The target is the osmotically inducible protein OsmC from Bacteroidota.

Target sequence: MTSEVSYQGNLRTSCTHLKSDSSIETDAPTDNNGNGLRFSPTDLVATALASCMITVMGIRAHKSKIPFADITATVLKVMGTDPRRITEIQVEVVVGDDWNENQRKLMEQVALNCPVAQSLSPELIQNVRFVYTN

Starting minibinder sequence: GPSVTRRPDGSLVVMFPDGDLIYFDPEGDVYVFAELSEEEWAEIAPSVEELRRILREGGEASDPRFLRALRRVMAVMAPEEDVESVLRRLQ

Folding the sequences together gives this model.
Amino acid sequence: MTSEVSYQGNLRTSCTHLKSDSSIETDAPTDNNGNGLRFSPTDLVATALASCMITVMGIRAHKSKIPFADITATVLKVMGTDPRRITEIQVEVVVGDDWNENQRKLMEQVALNCPVAQSLSPELIQNVRFVYTN
Amino acid sequence: GPSVTRRPDGSLVVMFPDGDLIYFDPEGDVYVFAELSEEEWAEIAPSVEELRRILREGGEASDPRFLRALRRVMAVMAPEEDVESVLRRLQ
């Protein structure tokens, strides 16, 4: 059993990761009758893509002894209609670590093929950009 | 087992459970990311060049020559894996 989710009232949920007792809260977004004071459920889906990318990049960096100390990302969720759904997730991954050309190609492909990326609908556009600042 | 993913930009990635991968970029270049011995690199080098040549000629991953060369590379990279499921997905 991965998690337990409970309704807290006011379109808020509490989500508990059962093995660690870690928790997060969600709100319905303001454009869908919510208070918008937490991540919405679809915000979590969009953010999980970037989080998964960075995580698998880190795992590979450790295995291959590639520097991995200065990695951040920003995420834009794009919603569609009929039905209301995520149509696109835009991710910009900013890399401050000094990687050679082959390390960049490896890490980009590791990120682009992470488990969350593989699990999303094939119709959902994953618009991912890598920026190198060194 | 190994997996294969086609991307909208025309690239193709074969990914192995241990994190090793073969990347076919949109321009037809081939990159092998693996921890192989010098002997193993020498063993796959002709097959990697064949993959590049086929793609430069405008060949597709479903080409029997491509599949044979890819099988030779995968047999060295992942000798204990069932690679035929990947090859079938490319056909």
């Amino acid at each position: 059993m991965t998690s337990e989710v409970s309704y807290q009232g006011n379109l808020r949920t509490s989500c508990t990761h059962l093995k660690s007792d870690s928790s997060i809260e969600t709100d319905a977004p303001t454009d869908n009758n919510g208070n918008g004071l937490r991540f919405s459920p679809t915000d979590l889906v969009a953010t999980a893509l970037a989080s998964c990318m960075i995580t698998v990049m880190g795992i590979r960096a450790h295995k291959s002894k590639i520097p991995f100390a200065d990695i951040t990302a920003t995420v834009l969720k794009v919603m569609g209609t009929d039905p209301r759904r995520i149509t696109e997730i835009q991710v910009e991954v900013v890399v401050g670590d000094d990687w050679n050309e082959n390390q960049r190609k490896l890490m980009e492909q590791v990120a682009l093929n992470c488990p969350v990326a593989q699990s999303l609908s094939p119709e959902l556009i994953q618009n991912v950009r890598f920026v190198y600042t060194n | 087992g190994p997996s294969v993913t086609r991307r909208p930009d025309g690239s193709l990635v074969v990914m192995f459970p241990d994190g090793d991968l073969i990347y076919f970029d949109p321009e037809g270049d081939v990159y092998v990311f693996a921890e192989l011995s010098e002997e193993e690199w020498a063993e796959i080098a002709p097959s990697v060049e064949e993959l590049r040549r086929i793609l430069r000629e405008g060949g597709e991953a479903s080409d029997p020559r491509f599949l044979r060369a890819l099988r030779r590379v995968m047999a060295v990279m992942a000798p204990e894996e069932d690679v035929e499921s990947v090859l079938r997905r490319l056909q």

All structures and binding outcomes described here are computed predictions, not measurements.

Q: With the starting design as the baseline, what does p.Asp18Glu/p.Tyr31Glu do to the binder?

A: It is predicted to be strongly deleterious. In the baseline, the binder's loop residue Asp18 makes a backbone hydrogen bond with target Lys63, and its Tyr31, on strand 4, rests against target Lys105. The variant cannot be placed reliably on the target, so its contacts are unknown. Glutamate may look like a natural partner for lysine, but it lacks the flat ring that can lie along lysine's hydrocarbon stem.

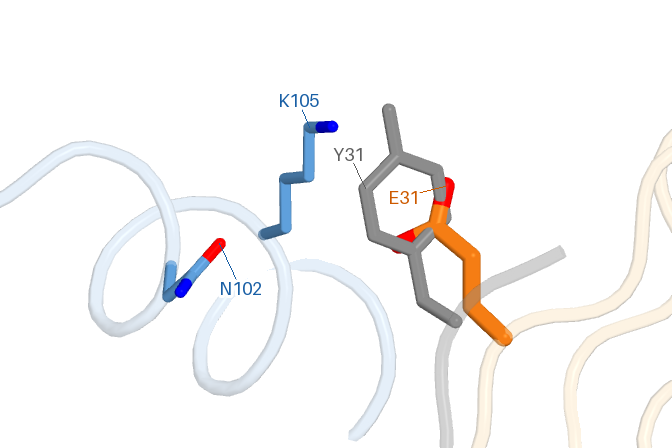
Binder mutation p.Tyr31Glu is shown near target Asn102 and Lys105, with the old side chain gray, the new one orange and target residues blue. Throughout, dashed lines are the polar contacts of just the one model drawn; some don't hold up in repeat predictions, and the text doesn't count them.

Q: How does p.Tyr31Asp/p.Glu35Val compare with the baseline?

A: Predicted affinity decreases sharply. The binder gives up the ring beside target Lys105, along with a loop glutamate that only grazes target Lys63, and no dependable bound structure emerges. Position 31 has the more substantial contact to lose, making it the likelier cause.

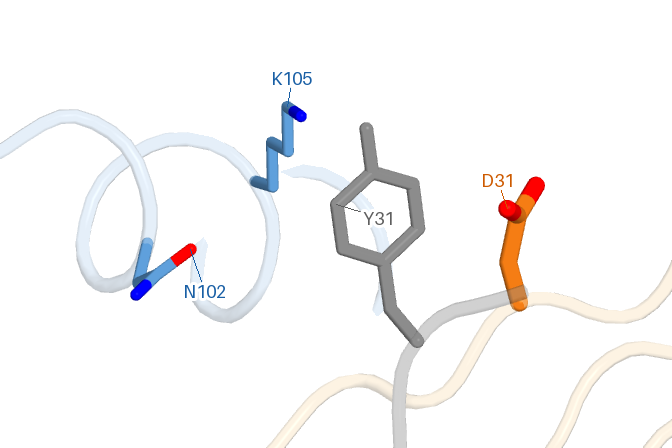
Binder mutation p.Tyr31Asp is shown with target Asn102 and Lys105.

Q: What happens with p.Tyr31Glu/p.Glu35Asp?

A: This pair is computed to be highly unfavorable, and the binding mode is again unresolved. The variants so far all replace binder Tyr31 with an acid, each alongside a different mutation. That pattern suggests that an opposite charge near target Lys105 is a poor substitute for aromatic packing.

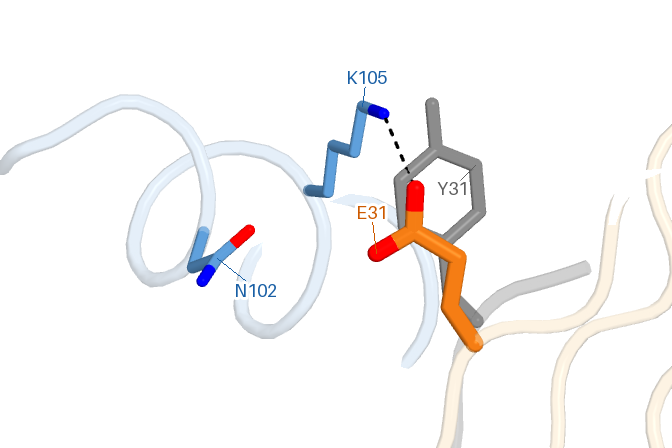
Binder mutation p.Tyr31Glu appears beside target Asn102 and Lys105.

Q: What is the effect of p.Gly19Leu/p.Arg52Glu, in the binder's strand 3 and helix 1?

A: Predicted affinity increases greatly, and this variant becomes the baseline. Binder Gly19 offers only a backbone hydrogen bond to target Arg60. Leucine keeps that bond and settles against target Val56, Ile59 and Arg60, plausibly shielding a nonpolar patch of helix from water. Elsewhere, binder Arg7 gains a hydrogen bond to the backbone of target Leu112, binder Asp18 a salt bridge with target Lys63, and binder Glu35 a hydrogen bond to target Ser64. Binder residue 52 has no lasting contact in either form, so leucine is the more probable source of the gain, though it is not tested alone.

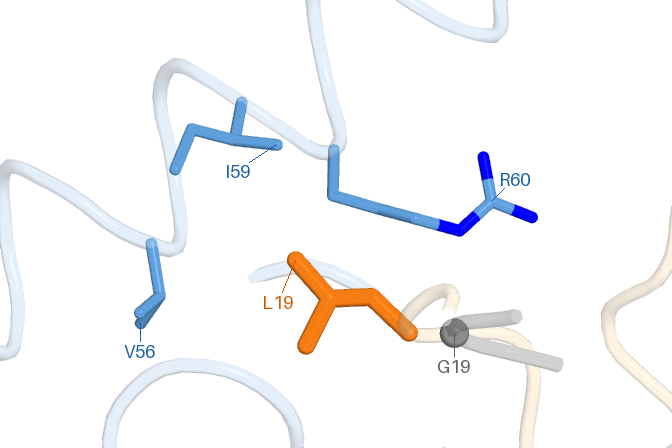
Binder mutation p.Gly19Leu is shown with target Val56, Ile59 and Arg60.

Q: Both mutations in p.Arg7Lys/p.Glu35Asp preserve charge. How does the variant fare?

A: It is predicted to be deleterious. Binder Arg7, on strand 1, lies against target Leu112 and hydrogen-bonds to its backbone, whereas lysine merely brushes target Leu112 and Asn113. Binder Glu35 leans on target Lys63 and bonds to target Ser64, but aspartate hardly reaches either. Side-chain length and hydrogen-bond geometry appear to matter beyond charge.

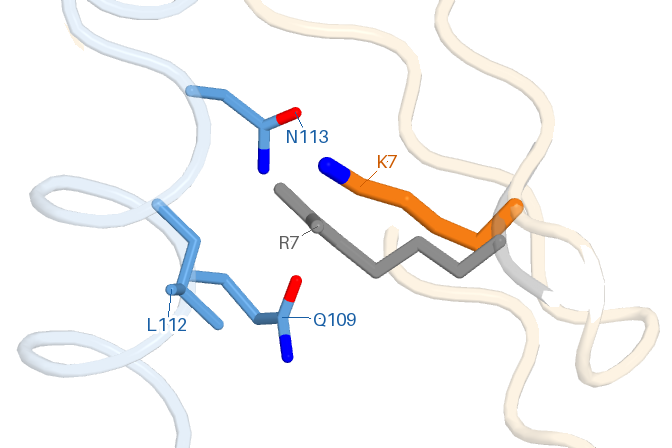
Binder mutation p.Arg7Lys is shown with target Gln109, Leu112 and Asn113.

Q: What follows from placing tyrosines on strands 3 and 4 with p.Leu19Tyr/p.Phe33Tyr?

A: The result is computed to be unfavorable. Binder Tyr19 keeps leucine's partners. Binder Phe33 sits against target Asn102, Lys105 and Leu106; tyrosine adds a hydrogen bond to the Asn102 backbone but leaves Lys105. Binder Met15 gains contact with target Val110, while the hydrogen bonds from binder Arg7 to target Leu112 and from binder Asp18 to target Lys63 disappear. The larger side chains may shift how the binder sits.

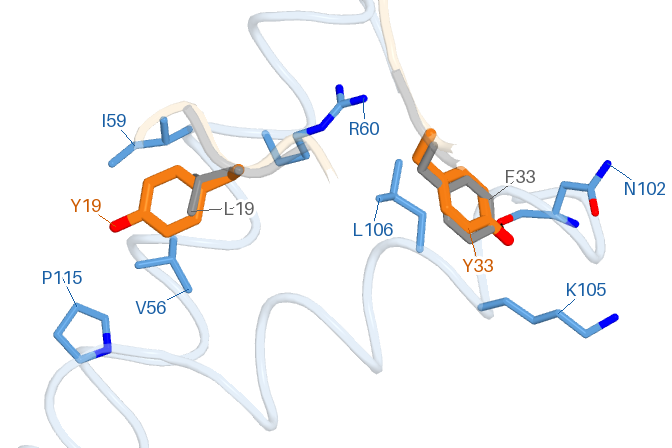
Binder mutations p.Leu19Tyr/p.Phe33Tyr are shown with target residues including Val56, Ile59, Arg60, Asn102, Lys105 and Leu106.

Q: How does the binder respond to p.Thr5Leu/p.Asp18Tyr?

A: Its predicted affinity decreases. Binder Thr5, on strand 1, hydrogen-bonds to target Asn113 and Gln118; leucine touches both but has no hydroxyl to offer their amides. Binder Tyr18 retains the backbone bond with target Lys63 but cannot form aspartate's salt bridge. Binder Arg7 also loses its bond to target Leu112. Added bulk apparently fails to repay the lost polar interactions.

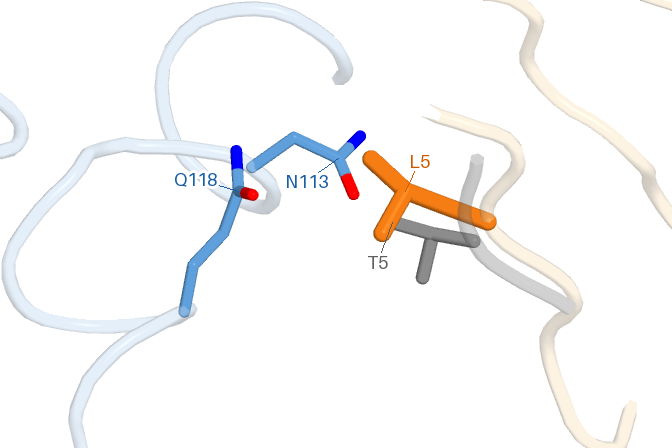
Binder mutation p.Thr5Leu appears beside target Asn113 and Gln118.

Q: What does adding charges through p.Ser3Glu/p.Tyr23Arg do?

A: It is predicted to be severely deleterious. Binder Ser3 skims target Gln118, and glutamate there finds no stable partner. On strand 3, binder Tyr23 lies against target Gln109, whereas arginine hydrogen-bonds to it. The binder's Leu19, Leu21 and Phe33 pick up packing contacts, but its Thr5 loses the bond to target Asn113, and its Arg7 and Val13 lose their packing against target Leu112 and Gln109, respectively. The new hydrogen bond seems to come with a poorer overall fit.

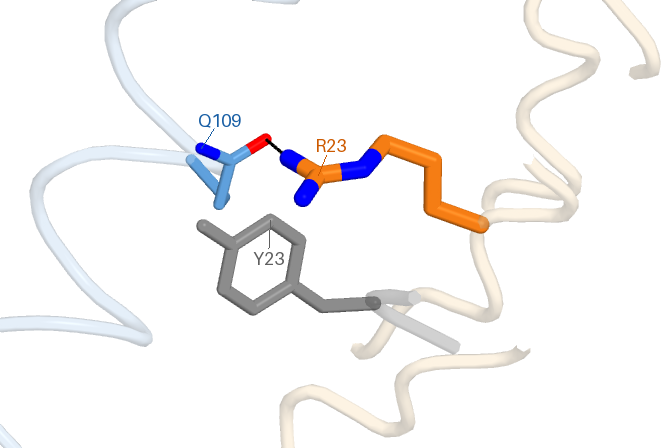
Binder mutation p.Tyr23Arg is shown with target Gln109.

Q: What is the outcome of p.Leu21Phe/p.Phe33Asp?

A: Predicted affinity decreases steeply. In the baseline, binder Leu21 on strand 3 meets target Leu106 and Gln109, and binder Phe33 covers that same leucine. The variant yields no trustworthy docked arrangement. An acid would be costly to bury against target Leu106, and the larger ring at binder position 21 might crowd it, but these effects cannot be separated.

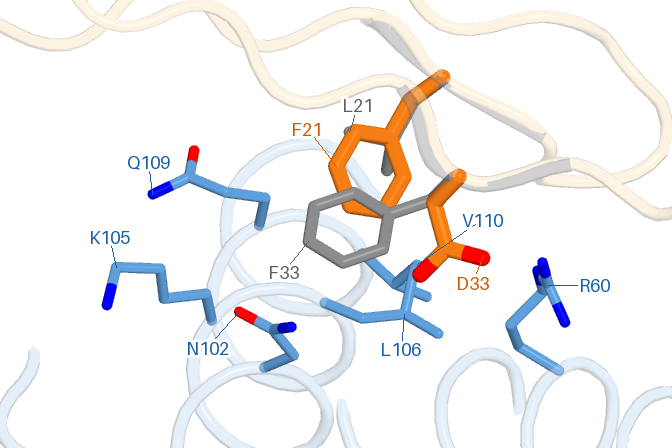
Binder mutations p.Leu21Phe/p.Phe33Asp are overlaid on the baseline pose, with target Arg60, Asn102, Lys105, Leu106, Gln109 and Val110.

Q: Where does p.Leu19Met/p.Glu35Asp stand against the baseline?

A: It is computed to be unfavorable. Binder Met19 preserves the contacts with target Val56, Ile59 and Arg60, and binder Met15 now reaches target Val110. Binder Asp35, however, loses glutamate's hold on target Lys63 and Ser64. The shorter acid could explain the decline, as could the cost of ordering a flexible methionine.

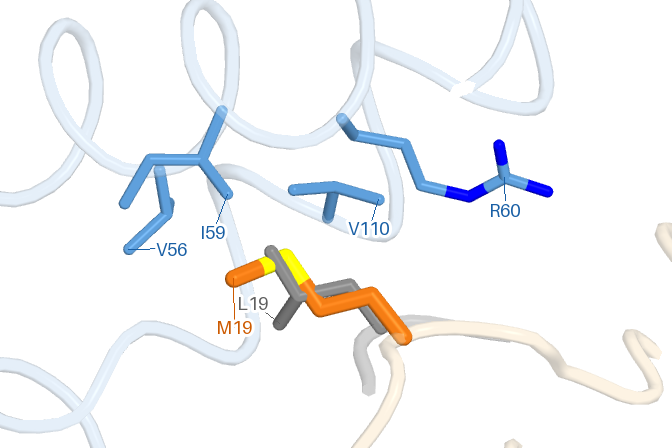
Binder mutation p.Leu19Met is shown with target Val56, Ile59, Arg60 and Val110.

Q: What if that methionine accompanies a helix 2 mutation, as in p.Leu19Met/p.Met77Phe?

A: Predicted affinity again decreases. Binder Met19 keeps leucine's partners, and binder residue 77 has no persistent target contact before or after. Binder Met15 gains target Val110, but binder Val13 slips off target Asn113 and binder Glu35 loses its bond to target Ser64. Both methionine variants thus hint that branched leucine fits better, although neither isolates the change.

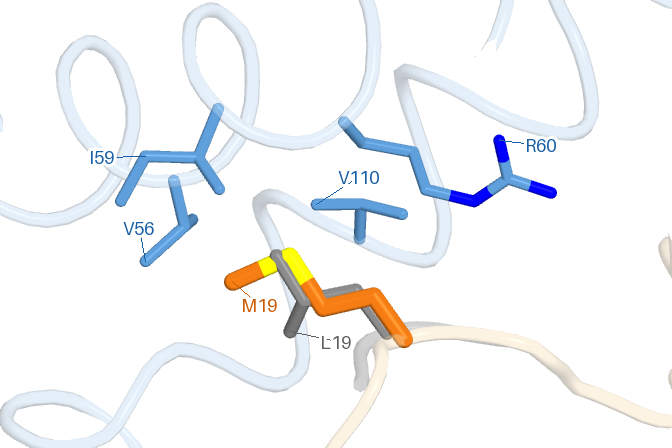
Binder mutation p.Leu19Met appears among target Val56, Ile59, Arg60 and Val110.

Q: How do the loop mutations p.Pro17Gly/p.Ala34Asp affect the design?

A: They are predicted to be deleterious together. Binder residue 17 makes no consistent contact in either form, binder residue 34 stays at the fringe of target Arg60, and binder Ser3 even gains a hydrogen bond to target Gln118. The contacts do not explain the result. One possibility is that exchanging rigid proline for glycine loosens the loop leading into strand 3.

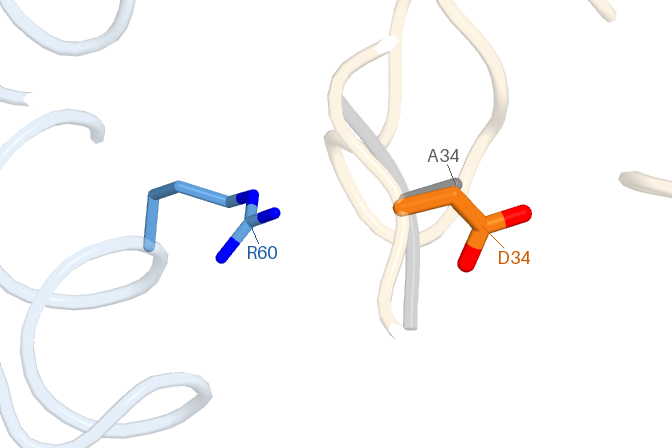
Binder mutation p.Ala34Asp is shown with target Arg60.

Q: What comes of p.Val13Thr/p.Leu19Gly?

A: The variant is computed to be very unfavorable. On strand 2, binder Val13 nestles against target Gln109 and Asn113; threonine stays against Asn113 and hydrogen-bonds to Gln109. Binder Gly19 retains only the backbone bond to target Arg60. The polar interactions that binder Arg7, Asp18 and Glu35 gain alongside Leu19 also vanish, even though Glu52 remains. This supports the inference that leucine helps seat the wider interface.

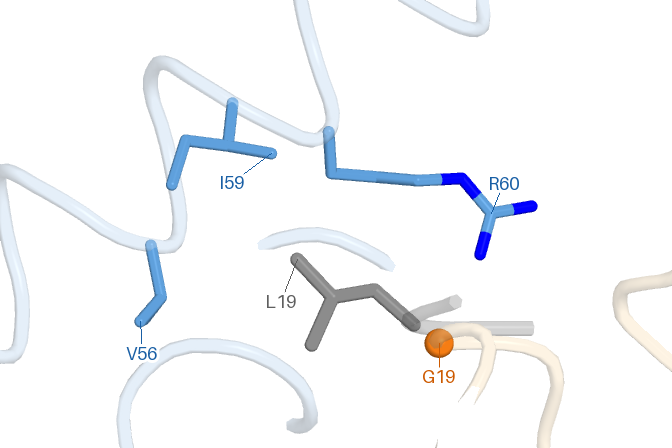
Binder mutation p.Leu19Gly is shown with target Val56, Ile59 and Arg60.

Q: How does p.Asp20Tyr/p.Phe33Gln fare?

A: Predicted affinity decreases by a wide margin. Binder Asp20, on strand 3, forms salt bridges with target Arg60 and Lys63, which neutral tyrosine cannot reproduce. Glutamine at binder position 33 removes the ring covering target Leu106. The variant's placement is too uncertain to assign new contacts, and either loss could be responsible.

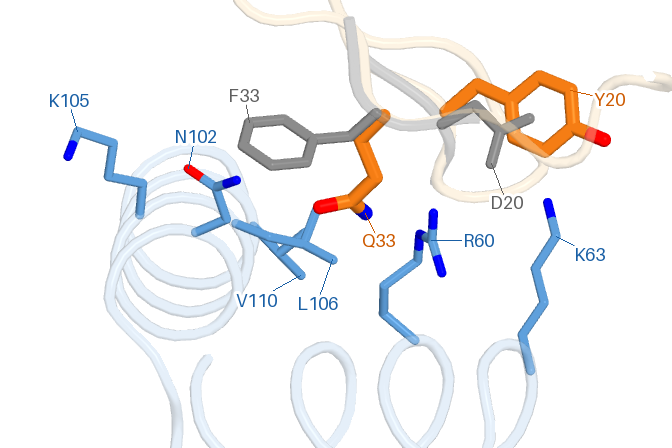
Binder mutations p.Asp20Tyr/p.Phe33Gln are shown with target Arg60, Lys63, Asn102, Lys105, Leu106 and Val110.

Q: What is the effect of p.Met15Phe/p.Leu19Asp?

A: It is predicted to be strongly deleterious. On strand 2, binder Phe15 touches target Asn113, as methionine does. Binder Asp19 keeps the backbone bond but loses the packing against target Val56, Ile59 and Arg60, and the neighboring binder Asp18 and Asp20 lose their salt bridges. Despite the positive charges nearby, position 19 faces a largely nonpolar patch, and consecutive acids may also repel one another.

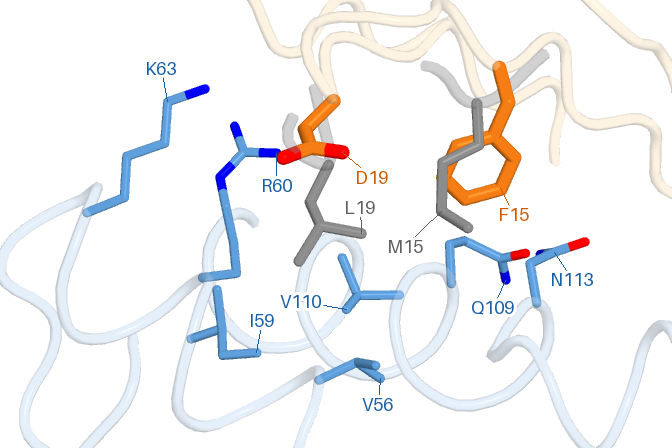
Binder mutations p.Met15Phe/p.Leu19Asp are shown with target residues including Val56, Ile59, Arg60, Lys63 and Asn113.

Q: What happens with p.Leu19Pro/p.Glu35Arg?

A: The combination is computed to be highly unfavorable, with no convincing bound orientation. Proline lacks a backbone NH and tends to distort strands, so it may disturb both the packing and the backbone bond of binder position 19 with target Arg60. Binder Arg35 also brings a positive charge to where glutamate lies against target Lys63, inviting repulsion.

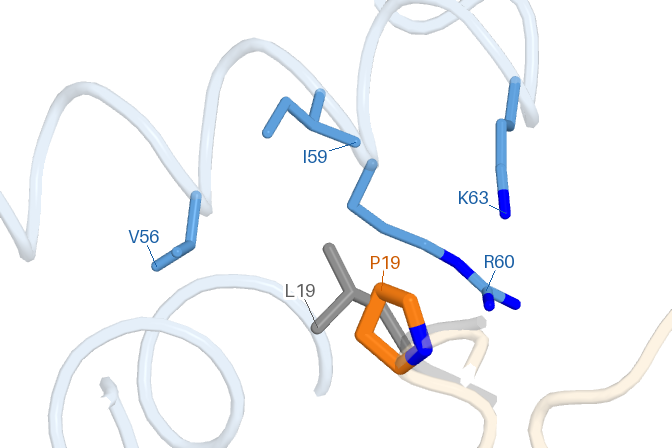
Binder mutation p.Leu19Pro is shown with target Val56, Ile59, Arg60 and Lys63.

Q: What does p.Ala34Lys/p.Asp82Leu, in a loop and helix 3, do to the binder?

A: It is predicted to be beneficial and becomes the baseline. Binder Lys34, like alanine, only grazes target Arg60, and binder residue 82 has no sustained target contact in either form. Binder Leu19 even loses its packing against target Val56. The contacts do not account for the gain, which might instead arise within the binder's own fold.

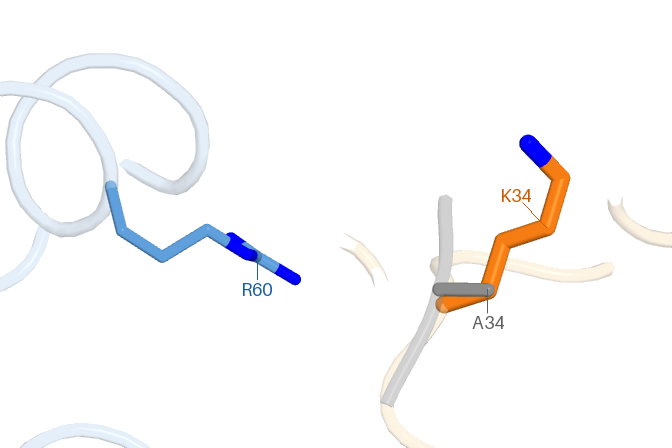
Binder mutation p.Ala34Lys is shown with target Arg60.

The best design overall carries p.Gly19Leu/p.Ala34Lys/p.Arg52Glu/p.Asp82Leu. It is computed to be far more favorable than the start, and its interface is modelled with confidence.

Final sequence: GPSVTRRPDGSLVVMFPDLDLIYFDPEGDVYVFKELSEEEWAEIAPSVEELERILREGGEASDPRFLRALRRVMAVMAPEELVESVLRRLQ

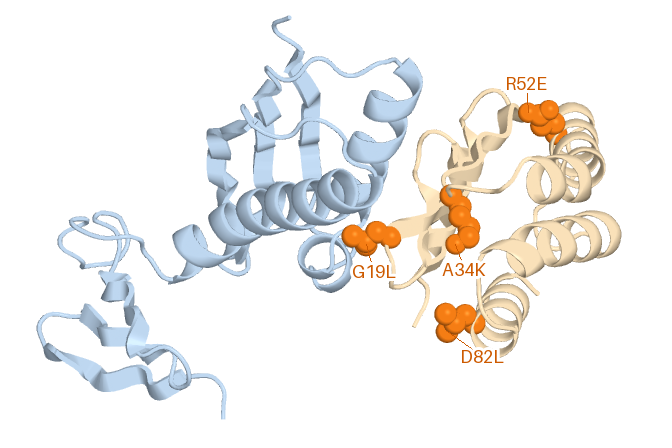
The whole final complex is shown with the target pale blue, the binder pale orange and the side chains that differ from the start as orange spheres.

Against OsmC, the predictions favor binder strands that lay nonpolar and aromatic side chains across the target's helices. Leucine is the preferred residue among those tried at binder position 19, beside target Ile59 and Arg60. The binder's Leu21 and Phe33 cover target Leu106, its Tyr31 and Tyr23 rest on target Lys105 and Gln109, respectively, and its Val13 and Met15 meet target Asn113.

Around that packing, the predictions favor polar groups with suitable reach: acids at binder positions 18 and 20 for the basic patch of target Arg60 and Lys63, binder Glu35 for target Ser64, binder Thr5 for target Asn113 and Gln118, and binder Arg7 for the backbone of target Leu112. Because the mutations come in pairs, each preference is an inference. Taken together, the predictions argue against acids at binder positions 19, 31 and 33, glycine or proline at 19, trading the interface's aromatic rings for polar side chains, and shortening the binder's Arg7 or Glu35.